# Tuning an antibody Fv against a Kutzneria DUF6292 protein

The surface covered by this antibody Fv, on a DUF6292 domain-containing protein from Kutzneria, consisted of largely hydrophobic strands bordered by loops rich in acidic residues and prolines. All structures and outcomes described here were predicted by computation, and none was checked in the laboratory.

Target sequence: MNVDPDSLTARGLANYVVSVAAALRVPGHAVHHEVSELSSAYLALHRRSPVFPEMDLMLLWDERHGWSVALETAPADDPVVLAYLGGDVLAEADEVHRFVEDVIAGRCPGQPEAPTPLDHDQIEELVWRLAARAEDGLAA

Starting Fv: VH: QVQLQESGPGLVKPSQTLSLTCSFSGFSLSTSGVRVGWIRQPSGKGLEWLAHIKSNDDKYYNPSLKSRLTISKDTSKNQVSLKITSVTAADTAVYFCAHSGKGQPGLFYWGQGTLVTVSS VL: DIQMTQSTSSLSASVGDRVTITCRASQSISRYLNWYQQKPGKAVKLLIYYTRLLYSGVPSRFSGSGSGTDYTLTISSLQQEDFATYFCQQSRSNVYTFGQGTKLEIK

Numbering runs sequentially along each chain. Antibody residues are marked VH or VL, and unmarked residues belong to the target. Each mutant was compared with the reference, the best design up to that point.

## 1. VL R52Y and S56R

VL Arg52 formed a salt bridge with Glu54, lay against Phe52 and hydrogen-bonded to the Val51 backbone, while VL Ser56 touched Pro112. The double mutant scored far below the reference and was dropped. It could not be placed reliably on the target. Losing the arginine's interactions was a plausible cause, but neither substitution was tried alone.

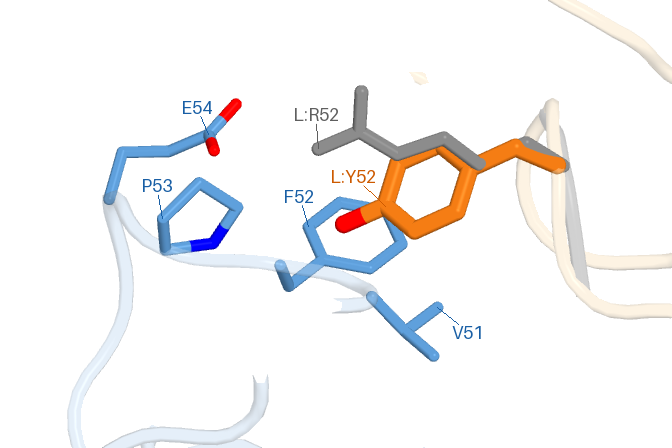
VL R52Y overlaid on the reference's pose near Val51, Phe52, Pro53 and Glu54, with the old side chain gray, the new one orange and target residues blue. In every panel, a dashed line is a polar contact in that particular model; the discussion ignores those that don't recur across predictions.

## 2. VL R31K

VL Arg31 rested against Phe52. Lysine scored level with it, so the reference stood. The Phe52 contact persisted, suggesting that either long, basic side chain could supply it, although VL Arg52 and VL Tyr55 lost hydrogen bonds.

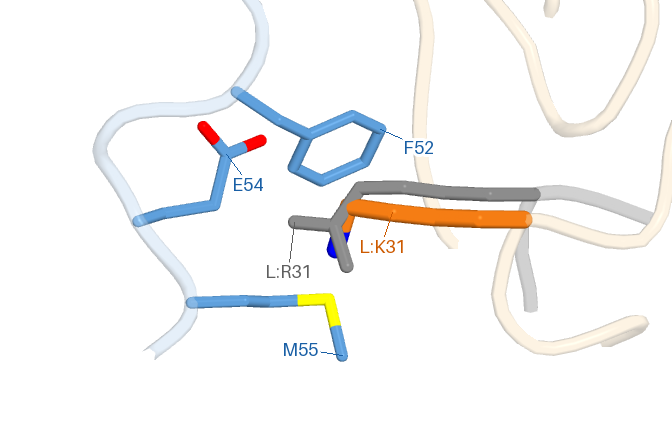
VL R31K beside Phe52, Glu54 and Met55.

## 3. VL R31F

The same VL Arg31, next to Phe52, was changed to phenylalanine. This substitution was predicted to boost binding and entered the reference. The ring met both Phe52 and Glu54, and probably suited its aromatic neighbor better than a flexible, charged chain did. Meanwhile, VL Leu53 lost contact with Phe52, and VL Tyr55 lost its hydrogen bond to Glu113.

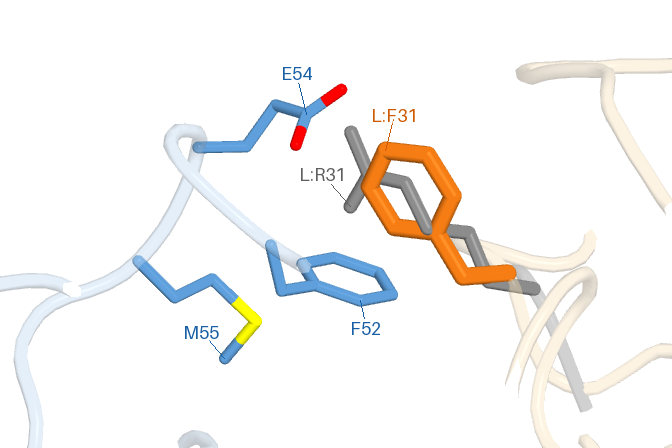
VL R31F beside Phe52, Glu54 and Met55.

## 4. VL Y55R

VL Tyr55 now had no consistent contact with the target. Arginine was expected to make little difference and was not kept. It formed a salt bridge with Glu113, to which VH Tyr109 also gained a hydrogen bond. However, VL Tyr49 lost its bond to the Val81 backbone, perhaps offsetting those gains.

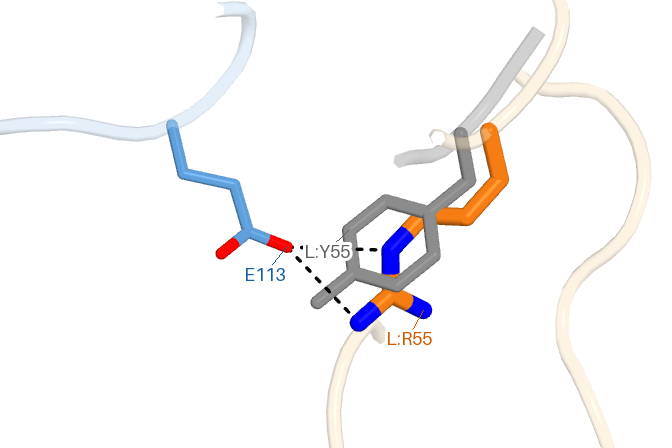
VL Y55R near Glu113.

## 5. VH S32G

VH Ser32, in CDR-H1, only grazed Leu38. The glycine mutant was a comparable predicted binder, and serine stayed. Glycine made no lasting contact, suggesting that the serine contributed little. A salt bridge appeared between VH Arg35 and Asp78 without evident benefit.

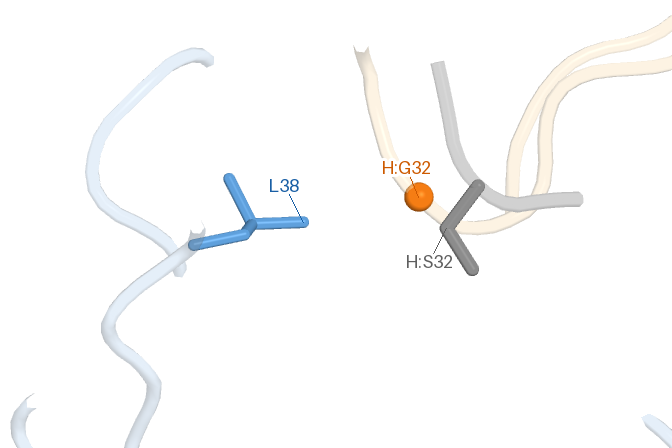
VH S32G near Leu38.

## 6. VL Y50N

VL Tyr50, in CDR-L2, nestled among Phe52, Met55, Leu71 and Val80. Asparagine was predicted to diminish binding sharply and was rejected. No dependable model of the complex emerged, but a small polar amide probably could not cover this hydrophobic patch as the ring had.

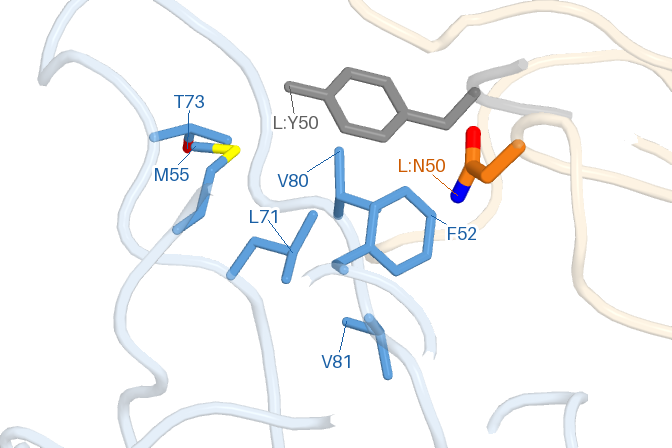
VL Y50N with Phe52, Met55, Leu71 and Val80.

## 7. VH K102R

VH Lys102, in CDR-H3, hydrogen-bonded to Tyr84 through its backbone. The mutant scored on a par with the reference and was set aside. Arginine preserved that bond, as might be expected of a main-chain interaction, while VL Tyr49 lost its bond to Val81.

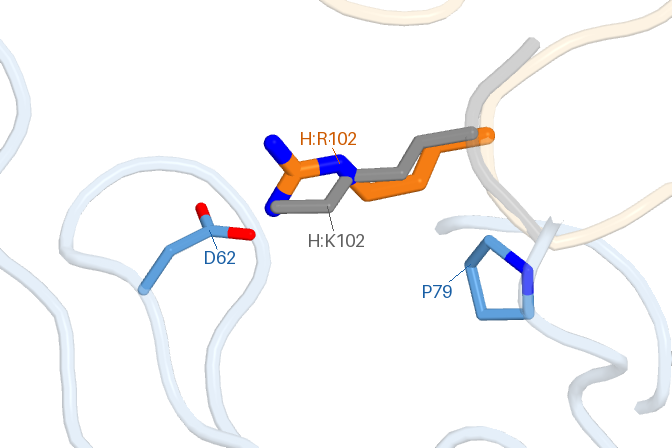
VH K102R with Asp62 and Pro79.

## 8. VH G101E and G103Y

VH Gly101 had no stable contact, and VH Gly103 shared a backbone-to-backbone hydrogen bond with Val81. Together the substitutions gave a better predicted binder, which became the reference.

VH Tyr103 kept the backbone bond and settled against Leu60, Pro79 and Val81, while VH Glu101 reached Ala114. Elsewhere, VH Phe108 met Glu113, VL Phe31 met Met55 and VL Tyr49 bonded to the Leu82 backbone, though VH Lys102 lost its bond to Tyr84. Covering more hydrophobic surface probably helped, but this comparison could not divide the credit between the substitutions.

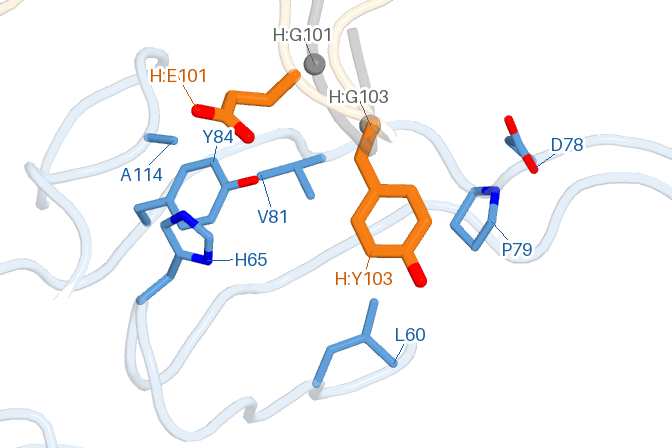
VH G101E and G103Y with Leu60, Pro79, Val81 and Ala114.

## 9. VH Y103D

VH Tyr103 lay across Leu60, Pro79 and Val81 and bonded to the Val81 backbone. Aspartate was expected to hurt badly, so tyrosine remained. The mutant's position on the target was uncertain. The substitution likely removed useful packing and brought a negative charge to a nonpolar patch near Asp78.

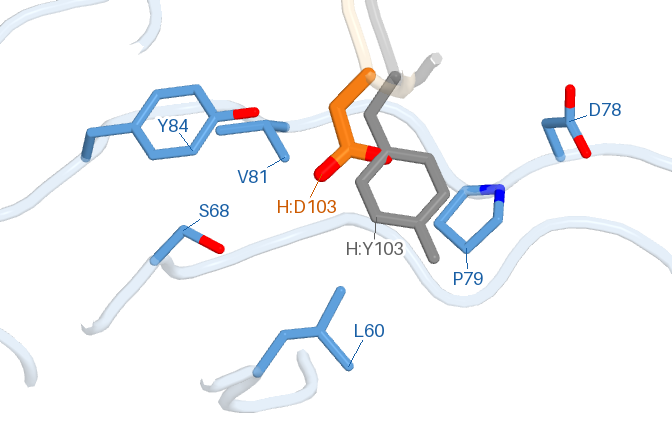
VH Y103D overlaid on the reference's pose near Leu60, Asp78, Pro79 and Val81.

## 10. VL Y50N

In the current reference, VL Tyr50 still contacted Phe52, Met55, Leu71 and Val80. Asparagine again gave a far poorer predicted binder and was discarded. It reached only Val80. CDR-H3 contacts also shifted, with VH Tyr103 losing Leu60 and its backbone bond to Val81. The VL Tyr50 ring thus seemed both to cover its own patch and to steady the wider interface.

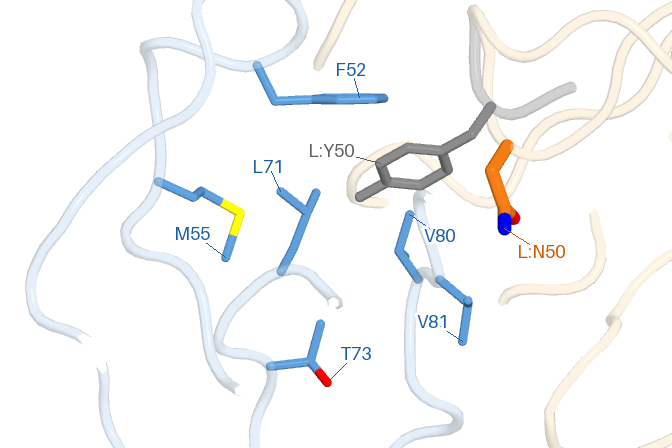
VL Y50N among Phe52, Met55, Leu71, Val80 and Val81.

## 11. VH Q104R

VH Gln104 lightly brushed Tyr84, Pro112, Glu113 and Ala114. Predicted binding was essentially unchanged with arginine, and glutamine was retained. Arginine leaned on Pro112 and Glu113 and hydrogen-bonded to the Pro112 backbone. These gains may have been canceled as VH Glu101 lost Ala114, VH Tyr103 lost Leu60 and VH Phe108 lost Glu113.

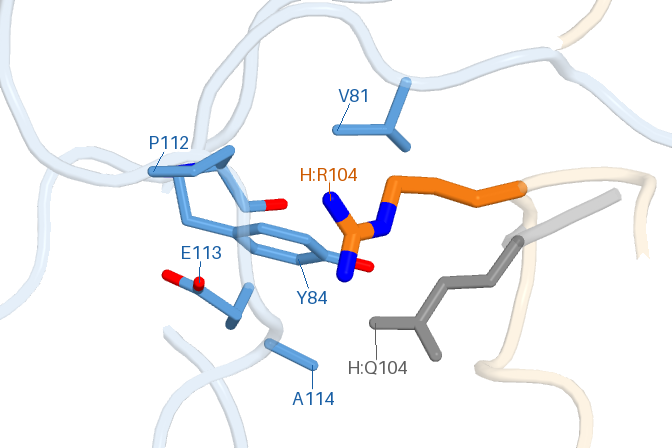
VH Q104R with Tyr84, Pro112, Glu113 and Ala114.

## 12. VH Q104I

Isoleucine was next substituted for VH Gln104, with its glancing contacts to Tyr84 and the Glu113 loop. This mutant scored far below the reference and was dropped. Isoleucine pressed against Tyr84 and Glu113, while VH Tyr109 lost Glu113. The Ala114 and Leu60 contacts also disappeared, but they had done so with arginine, so the contacts did not readily explain the drop. Possibly this position tolerated flexible polar chains better than a β-branched hydrophobic one.

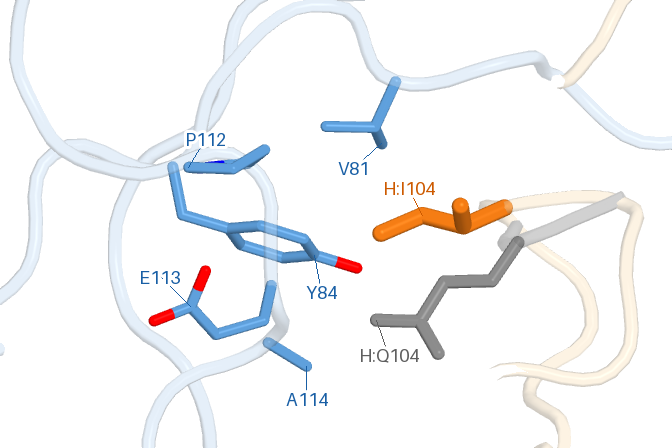
VH Q104I with Tyr84, Pro112, Glu113 and Ala114.

## 13. VH E101N

VH Glu101 sat against Ala114. Asparagine was expected neither to help nor to hurt, leaving the reference in place. It only skimmed Ala114, and other contacts were both gained and lost. Glutamate therefore appeared dispensable, pointing indirectly to VH Tyr103 as the main contributor in mutant 8.

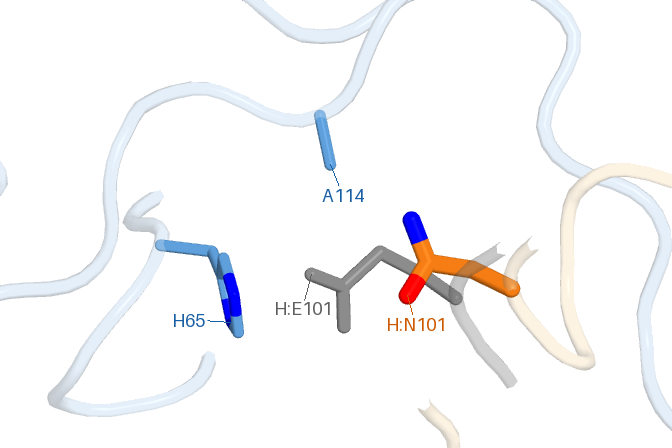
VH E101N near His65 and Ala114.

## 14. VL Y55R

By this stage, VL Tyr55 rested on Pro112. The arginine mutant scored above the reference and replaced it. VL Arg55 lay along Glu113 and formed a salt bridge with it. VL Ser56 gave up Pro112 and bonded to Glu113 through its backbone, while VH Tyr109 lost its contact with Glu113.

The same substitution had been neutral in mutant 4, despite a salt bridge. The intervening CDR-H3 substitutions may have allowed a closer fit, and this time VL Tyr49 kept its bond to Val81.

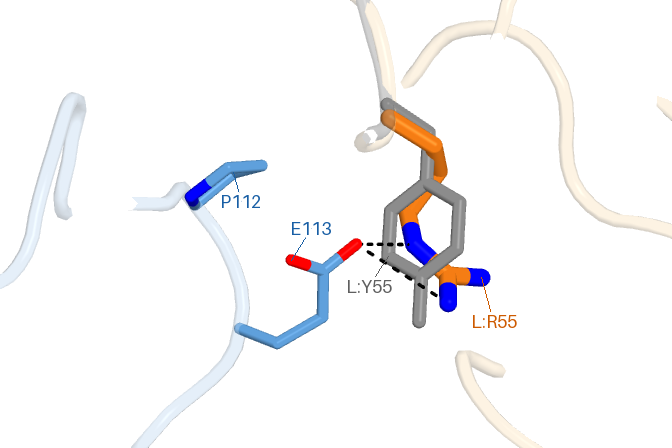
VL Y55R near Pro112 and Glu113.

## What the target favors in a binder

Mutant 14 was the best design overall, a far better predicted binder than the start, with a confidently modeled interface. It carried VH G101E and G103Y together with VL R31F and Y55R.

Final Fv: VH: QVQLQESGPGLVKPSQTLSLTCSFSGFSLSTSGVRVGWIRQPSGKGLEWLAHIKSNDDKYYNPSLKSRLTISKDTSKNQVSLKITSVTAADTAVYFCAHSEKYQPGLFYWGQGTLVTVSS VL: DIQMTQSTSSLSASVGDRVTITCRASQSISFYLNWYQQKPGKAVKLLIYYTRLLRSGVPSRFSGSGSGTDYTLTISSLQQEDFATYFCQQSRSNVYTFGQGTKLEIK

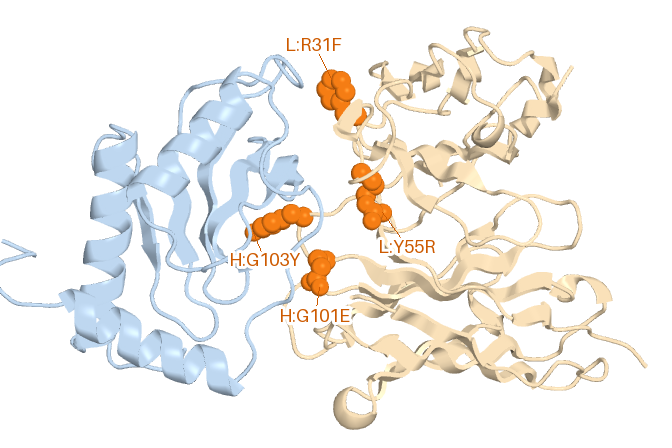
The whole final complex, with the target pale blue, the Fv pale orange and side chains that differ from the start as orange spheres.

The predictions favored aromatic rings over the hydrophobic surface: VL Tyr50 among Phe52, Met55, Leu71 and Val80, VL Phe31 beside Phe52, and VH Tyr103 across Leu60, Pro79 and Val81. Hydrogen bonds from VL Tyr49 and VH Tyr103 to the strand backbone accompanied this packing.

Along the acidic loops, the preferred design paired VL Arg52 with Glu54, VL Arg55 with Glu113 and VL Arg92 with Asp77. Of these, only VL Arg55 was tested alone, and its benefit depended on the CDR-H3 sequence. VH positions 32, 101 and 102 tolerated the alternatives tried, and VH 104 accepted glutamine or arginine.

The predictions argued against small polar or acidic replacements for VL Tyr50 and VH Tyr103, against isoleucine at VH 104, and against combining VL R52Y with S56R.